The target is a DUF721 domain-containing protein from Coxiellaceae, and the sequence used may be just one domain of it. The site combines a helix bearing both hydrophobic and charged side chains with a neighbouring loop and strand. The binder is a nanobody, numbered sequentially along its chain. Nothing here is measured: all structures and effects on binding are model predictions.

Target sequence: MQTHDPKSIKQCFQSRSLRLIVQQVRKILAIEKCLNQILPTEIISHYRIVNISQKTLILQLENSALATRVYYLIPHLLEQFTKQKLIGIQKVQCKVCPDFHRVKI

Starting nanobody: EVQLVESGGGQVETGGSLRLSCQASGSGFSLYLLAWFRQRPGKEREFVATIFPSGIDTTYGSSVKGRFTISRDNAKSTVYLQMNSLKPEDTAVYYCYAKFFYLSSWGQGTQVTVSS

The predicted pose of the binder on its target:
């Protein structure tokens, strides 16, 4: 899992780099909106996006019970991604994180 | 990442109103989904309300819909929870939550007590 470094954020304020970051942020926001509309609201704080590749969205879940709930929603998520023209995503993977709430930097 | 501090909690009578505020520090507030959760005595933390970065899209828990309103002011990096028609069962510690991509943050909570 990777985190954004504040120094890297400052470097991305160059004009060309800023445009690329804005494009990526808009994609992330669209995916998050779709997830938050489809996934049960009570699990919003129990999952996070850890990677968005060309074809695979990787979610990290607090425990296996939640991962199972999300797993059964994956076909519906993929259907909605297609309807909302997020066609770059063909697969959703759920990973259980044993230390989901622990602070590790 | 953002750090969150709630305020505005206190004691109020049944039927009263209270407004909670959550002040964020750090960068990128306008990108975060903001939410309120609460933990009633002896219960697990439960969802109350969420507001998307747009400031338009909101969702509420069934027990508070129609009585509570979430809003945000991106210029002040603040999210609010207006609580009307309060009931004793609304007594809880209320937590502010922010989420963007793999980043998330919780506030420390503010106590709301609704007396009969």
């Amino acid at each position: 899992m990777q985190t954004h470094d504040p120094k890297s954020i400052k470097q991305c304020f160059q004009s060309r780099s800023l445009r690329l970051i804005v494009q990526q942020v808009r994609k992330i926001l669209a995916i998050e909106k779709c997830l938050n509309q489809i996934l049960p609201t009570e699990i919003i704080s129990h999952y996070r996006i850890v990677n968005i590749s060309q074809k695979t969205l990787i979610l990290q879940l607090e425990n296996s019970a939640l991962a199972t709930r999300v797993y059964y929603l994956i076909p519906h998520l993929l259907e909605q991604f297609t309807k909302q023209k997020l066609i770059g995503i063909q697969k959703v993977q759920c990973k259980v994180c044993p230390d989901f709430h622990r602070v590790k930097i | 990442e953002v750090q969150l501090v709630e305020s505005g909690g206190g004691q109020v009578e049944t039927g009263g109103s209270l407004r909670l505020s959550c002040q964020a520090s750090g960068s990128g507030f306008s990108l975060y989904l903001l939410a309120w959760f609460r933990q009633r005595p002896g219960k697990e933390r439960e969802f109350v309300a969420t507001i998307f970065p747009s400031g338009i899209d909101t969702t509420y828990g069934s027990s508070v819909k129609g009585r509570f309103t979430i809003s945000r002011d991106n210029a002040k990096s603040t999210v609010y929870l207006q609580m009307n028609s309060l009931k004793p069962e609304d007594t809880a510690v209320y937590y502010c939550y922010a989420k963007f991509f793999y980043l998330s943050s919780w506030g420390q909570g503010t106590q709301v007590t609704v007396s009969s």

Each variant is compared with the parent sequence, the best design up to that point. Swaps always refer to nanobody residues.

## Variant 1

F52W/K99W underperforms the parent sequence by a wide margin in silico. In CDR2, F52 lies against target K33 and N36, while K99 in CDR3 hydrogen-bonds to the target backbone at I44 and Y47. The variant has no reliable pose. Tryptophan may be too bulky, and it lacks lysine's flexible, amine-tipped reach.

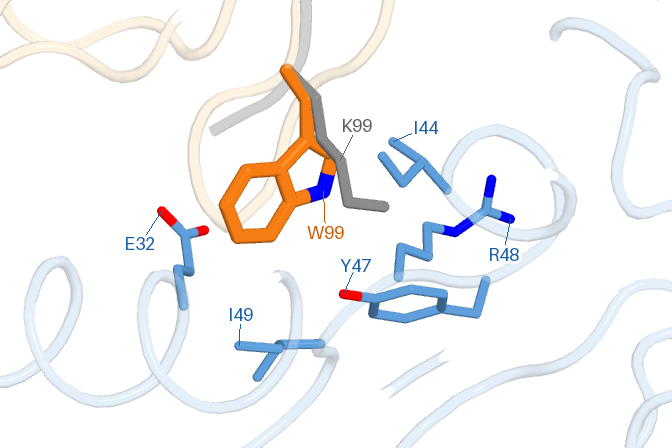
K99W overlaid on the parent's pose near target I44 and Y47, with the old side chain gray, the new one orange and target residues blue. Each close-up shows one of several predicted models, with close polar atoms joined by dashes; the discussion ignores those that don't recur across predictions.

## Variant 2

L31V/D57Y/Y97K underperforms heavily in silico, and its placement is uncertain. The swaps shorten a CDR1 contact with target V25, remove a CDR2 salt bridge to target K33, and put a charge where a CDR3 ring meets target S45. Their separate costs are unknown.

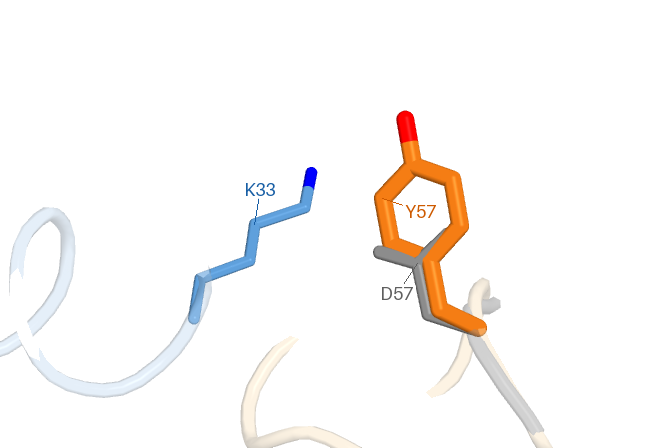
D57Y overlaid on the parent's pose beside target K33.

## Variant 3

With K99R/F101V, the design underperforms sharply in silico. F101, in CDR3, touches target I28, I49 and I52, and its backbone hydrogen-bonds to target E32. No dependable pose emerges. Arginine keeps the charge at 99, but its broad tip may not fit where lysine's does.

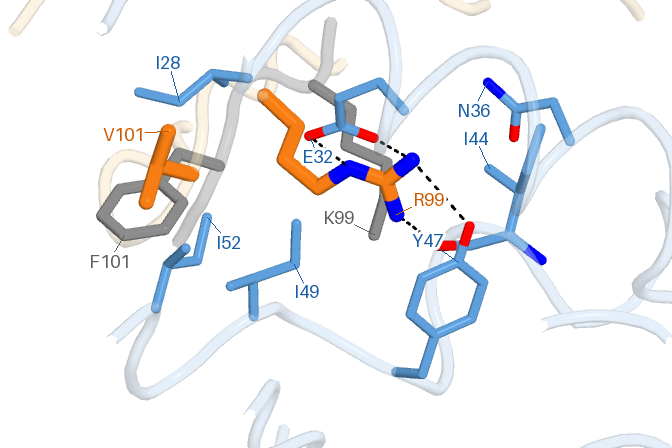
F101V and K99R with target I28, E32, I44, Y47 and I49.

## Variant 4

G28L/L31S/Y102L also falls far behind in silico. In CDR1, G28 has no steady contact, and serine at 31 offers target V25 less hydrophobic surface. Y102, in CDR3, hydrogen-bonds to the backbone of target H4 and pairs backbone to backbone with target I49. Without a trustworthy pose, the cause stays open.

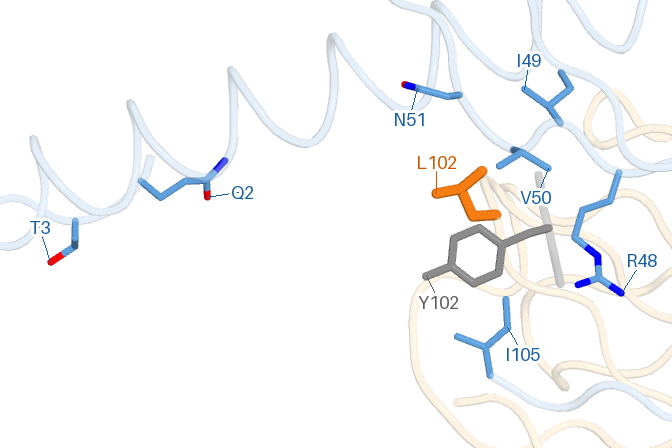
Y102L with target R48, I49 and V50.

## Variant 5

L31V/F52Y/Y102K performs on a par with the parent sequence in silico. V31 still meets target V25, and Y52 still meets target K33 and N36. K102 trades the contacts with target H4 and I49 for packing and a hydrogen bond at target V50. These positions seem to allow some variation, but the parent sequence stays.

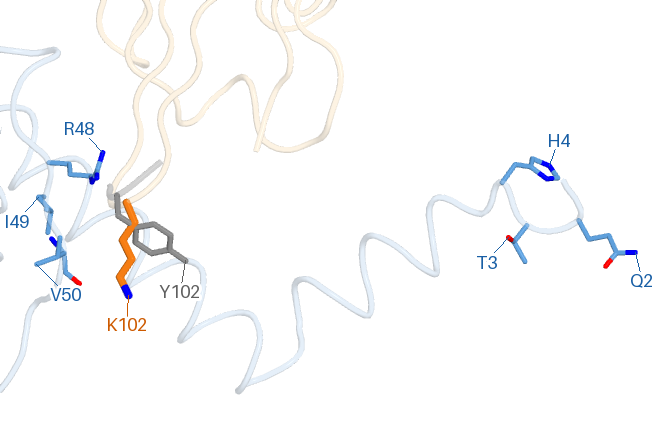
Y102K with target H4, I49 and V50.

## Variant 6

F100Y/F101Y underperforms badly in silico, with no settled binding mode. F100, in CDR3, rests against target I28 and L29, so both rings face hydrophobic surface. The added hydroxyls may crowd that surface or become buried without partners.

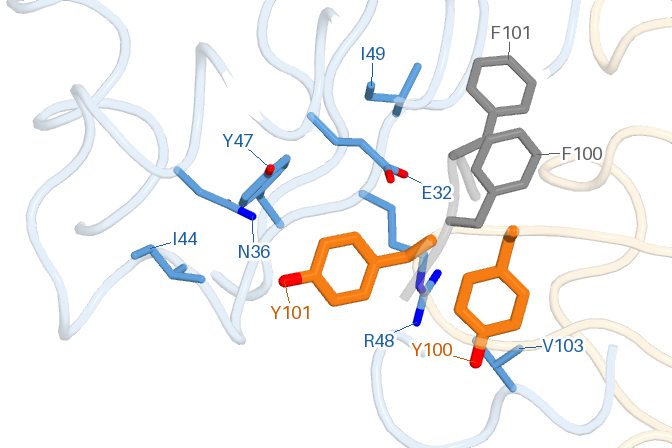
F101Y and F100Y with target E32, N36, I44 and I49.

## Variant 7

For F100L/F101Y/Y102V, the result is another large shortfall in silico. Leucine offers target I28 and L29 less surface, the hydroxyl returns at 101, and the ring beside target H4 disappears. The pose is too uncertain to separate these effects.

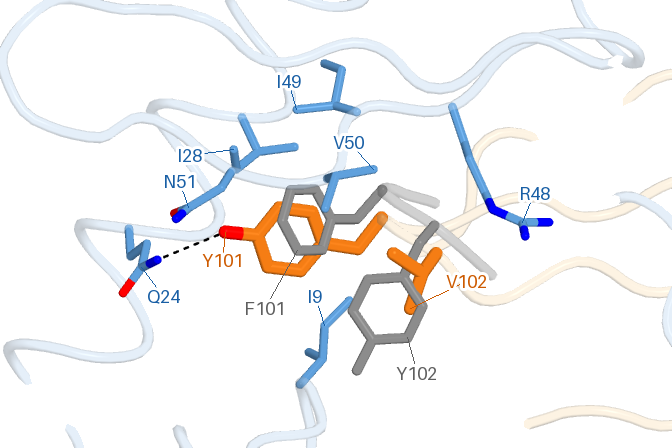
F101Y and Y102V with target I28, R48, I49 and V50.

## Variant 8

T59N/S104D outperforms the parent sequence in silico. In CDR2, the contact with target T41 becomes fainter with asparagine. In CDR3, S104 has no steady partner, whereas D104 grazes target R48. Charge attraction may help, though such light contacts hardly explain the gain. Both swaps enter the parent sequence.

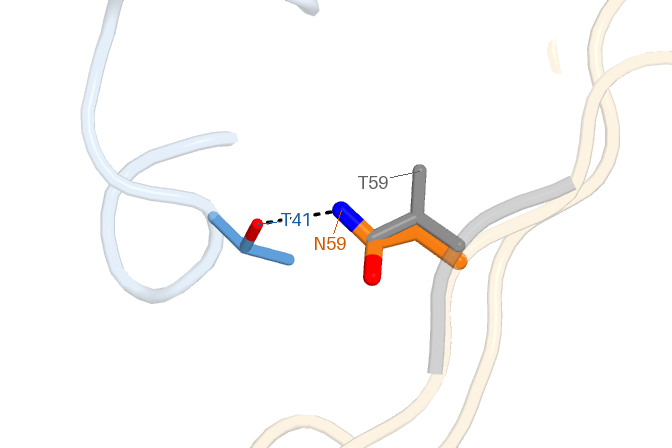
T59N beside target T41.

## Variant 9

T50D/F100Y/F101N underperforms the new parent sequence severely in silico and cannot be placed reliably. T50, in CDR2, only brushes target I44, while the CDR3 rings cover the patch around target I28. Every swap adds polarity near hydrophobic target residues, a plausible reason for the loss.

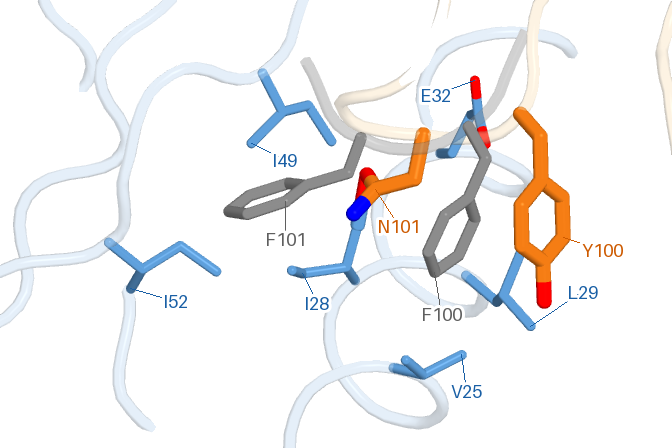
F101N and F100Y with target I28, L29, E32 and I49.

## Variant 10

In silico, L33I/F100V/Y102E underperforms by a long way. L33, in CDR1, contacts target N36 and I44, and Y102 now contributes just its backbone bond to target I49. No convincing pose forms. Isoleucine changes the shape at 33, and valine may be too short to cover target I28 and L29.

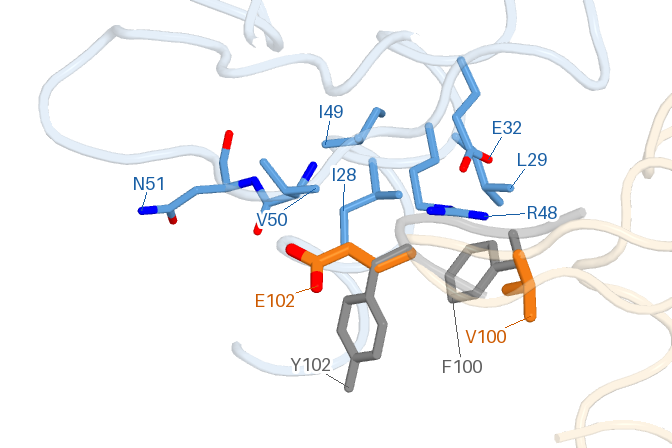
Y102E and F100V overlaid on the parent's pose near target I28, L29, R48 and I49.

## Variant 11

L33I/P53G/F100L trails far behind in silico, again without a clear pose. P53 only skims target L29, but glycine could loosen CDR2. Like variant 10, this one branches residue 33 near the backbone and removes the ring at 100, so either could be a shared cause.

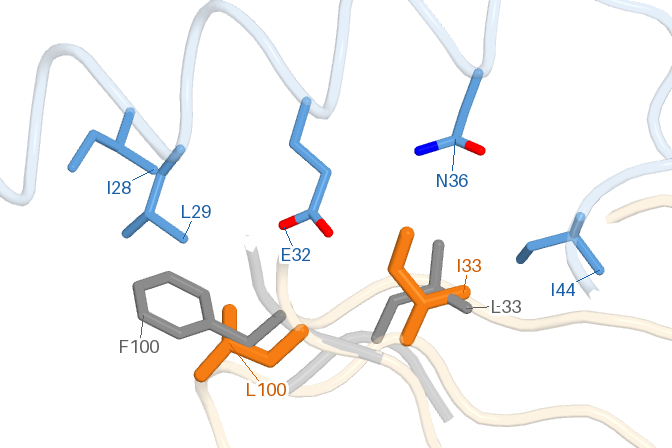
L33I and F100L with target I28, L29, N36 and I44.

## Variant 12

F101G/Y102L underperforms greatly in silico, although the backbone bonds to target E32 and I49 survive. G101 loses all packing with target I28, I49 and I52, and L33 loses target N36. L102 gains contact with target R48 and V50, and F100 with target V25. These gains apparently fail to compensate, and glycine may also make CDR3 too flexible.

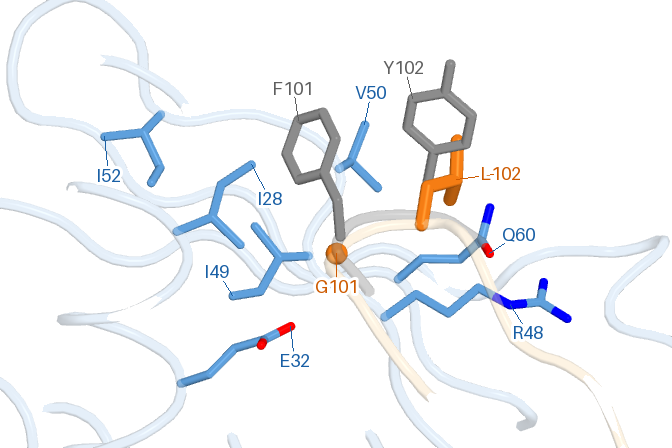
F101G and Y102L with target I28, E32, R48, I49 and V50.

## Variant 13

P53F/Y102S underperforms steeply in silico, leaving the pose unresolved. The parent's contacts say little about why: P53 scarcely reaches target L29, and serine could still pair with target I49 through its backbone. Altered loop shape is one possibility.

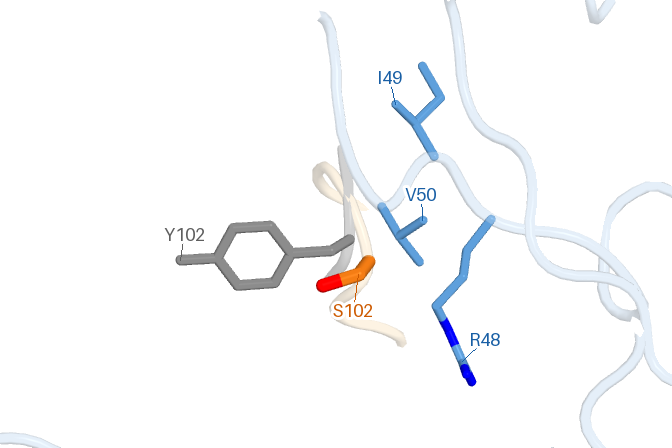
Y102S overlaid on the parent's pose beside target R48, I49 and V50.

## Variant 14

L33T/F52R/F101A outperforms the parent sequence in silico. T33 keeps target I44 but releases N36. R52 retains target K33 and N36, gives up Q37, lies along E32 and hydrogen-bonds to the L29 backbone. A101 loses target I49 and I52 but keeps I28 and the bond to E32. Elsewhere, framework F47 gains target E42, and N59 settles against target T41.

Arginine's reach and hydrogen bonding may suit this polar part of the helix, though no swap is tested alone. The ring at 101 is evidently dispensable in this setting. All three swaps carry forward.

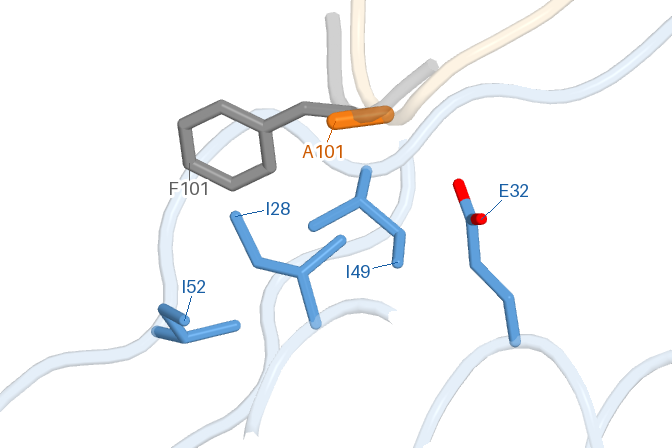
F101A with target I28, E32, I49 and I52.

## Variant 15

K99E/F100H/Y102L underperforms drastically in silico and yields no credible pose. Glutamate cannot donate K99's hydrogen bonds to the target backbone at I44 and Y47, and histidine is more polar than the ring covering target V25, I28 and L29. Either seems likelier to matter than the swap at 102, whose bond uses the backbone.

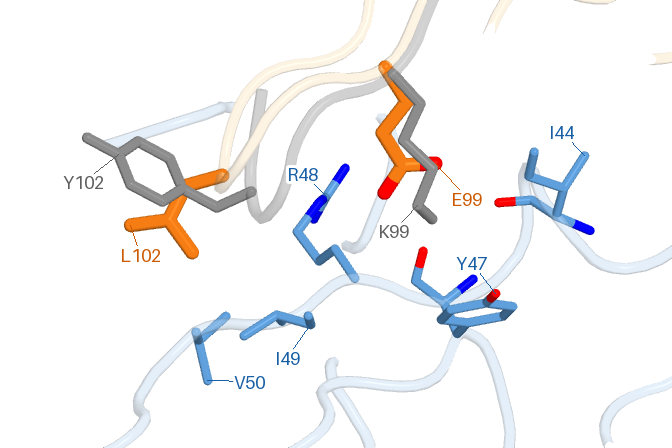
K99E and Y102L overlaid on the parent's pose near target I44, Y47 and I49.

## Variant 16

With N59F/Y97D, the design underperforms by a large margin in silico, and its position is doubtful. Phenylalanine may crowd target T41, which N59 touches. Aspartate replaces the ring lying against target I44 and S45 with a short, charged group that is probably costly to bury.

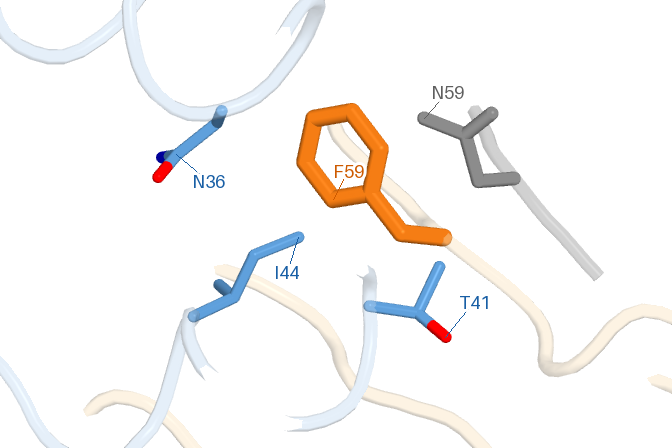
N59F with target N36, T41 and I44.

## Variant 17

T33W/A101Q falls well short in silico, a large loss with no stable placement. T33 sits against target I44 and A101 against target I28. Tryptophan may overfill the first space, while glutamine brings a polar amide to hydrophobic surface.

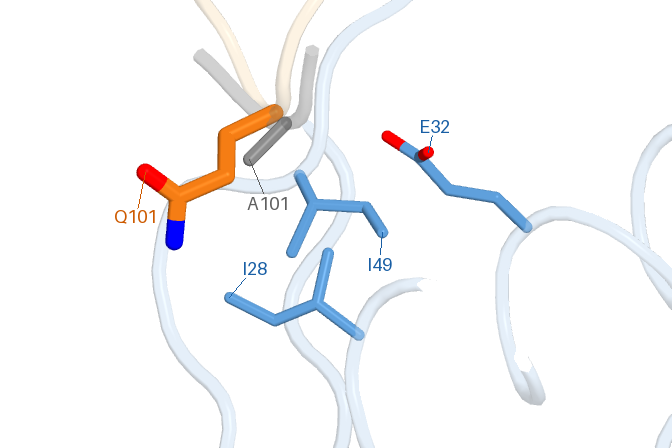
A101Q overlaid on the parent's pose near target I28, E32 and I49.

## Variant 18

L34M/T50S outperforms the parent sequence in silico. Residue 34, in CDR1, has no steady target contact before or after. Residue 50 exchanges faint contact with target T41 and I44 for faint contact with N36, and framework F47 gains target I44. Subtle repacking may be responsible, but the contacts do not establish it. Both swaps are kept.

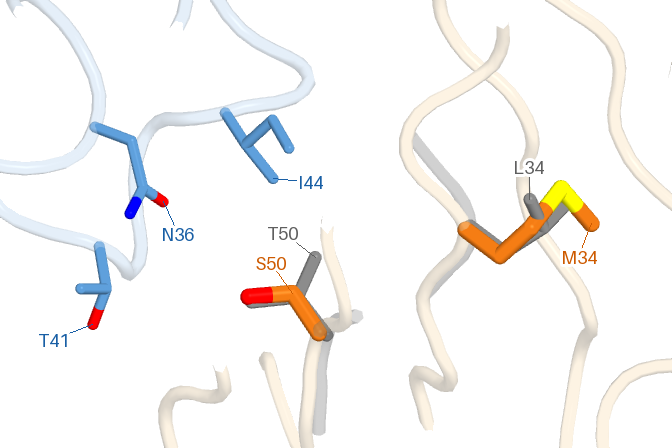
T50S and L34M with target N36, T41 and I44.

## What the predictions favor

Variant 18 is the best design overall. It carries L33T/L34M/T50S/F52R/T59N/F101A/S104D, has a confidently predicted interface, and far outperforms the starting nanobody in silico.

Final nanobody: EVQLVESGGGQVETGGSLRLSCQASGSGFSLYTMAWFRQRPGKEREFVASIRPSGIDTNYGSSVKGRFTISRDNAKSTVYLQMNSLKPEDTAVYYCYAKFAYLDSWGQGTQVTVSS

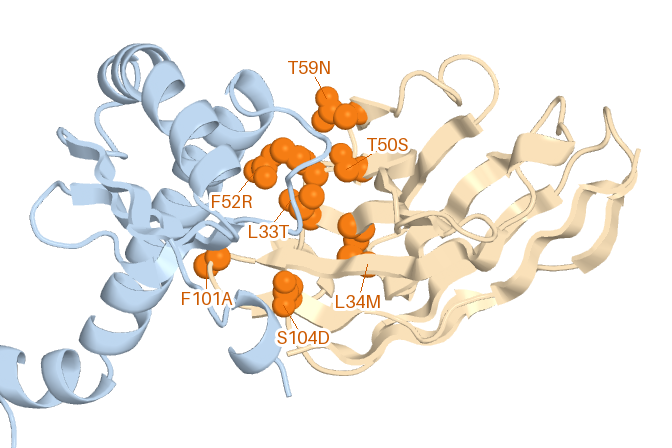
The final complex, with the target pale blue, the nanobody pale orange and side chains that differ from the start as orange spheres.

The predictions favor hydrophobic cover for the target helix, with F100 against target I28 and L29, and L31 against target V25. At the helix's polar residues, they favor long or hydrogen-bonding side chains: R52 spans target E32, K33 and N36 and bonds to the L29 backbone, while N59 bonds to target N36.

The target loop from T41 to S45 is met by aromatic F37, F47, Y97 and W106, with compact T33 beside target I44. K99 supplies an amine to the target backbone at I44 and Y47. Residues 101 and 102 use their own backbones to bond with target E32 and I49, and alanine suffices at 101 in this design.

The predictions argue against replacing K99 or F100, putting a charge at 97, using glycine or a polar side chain at 101, and adding bulky rings at 33 or 59. Every such variant carries other swaps too, so these cautions are inferences from combinations.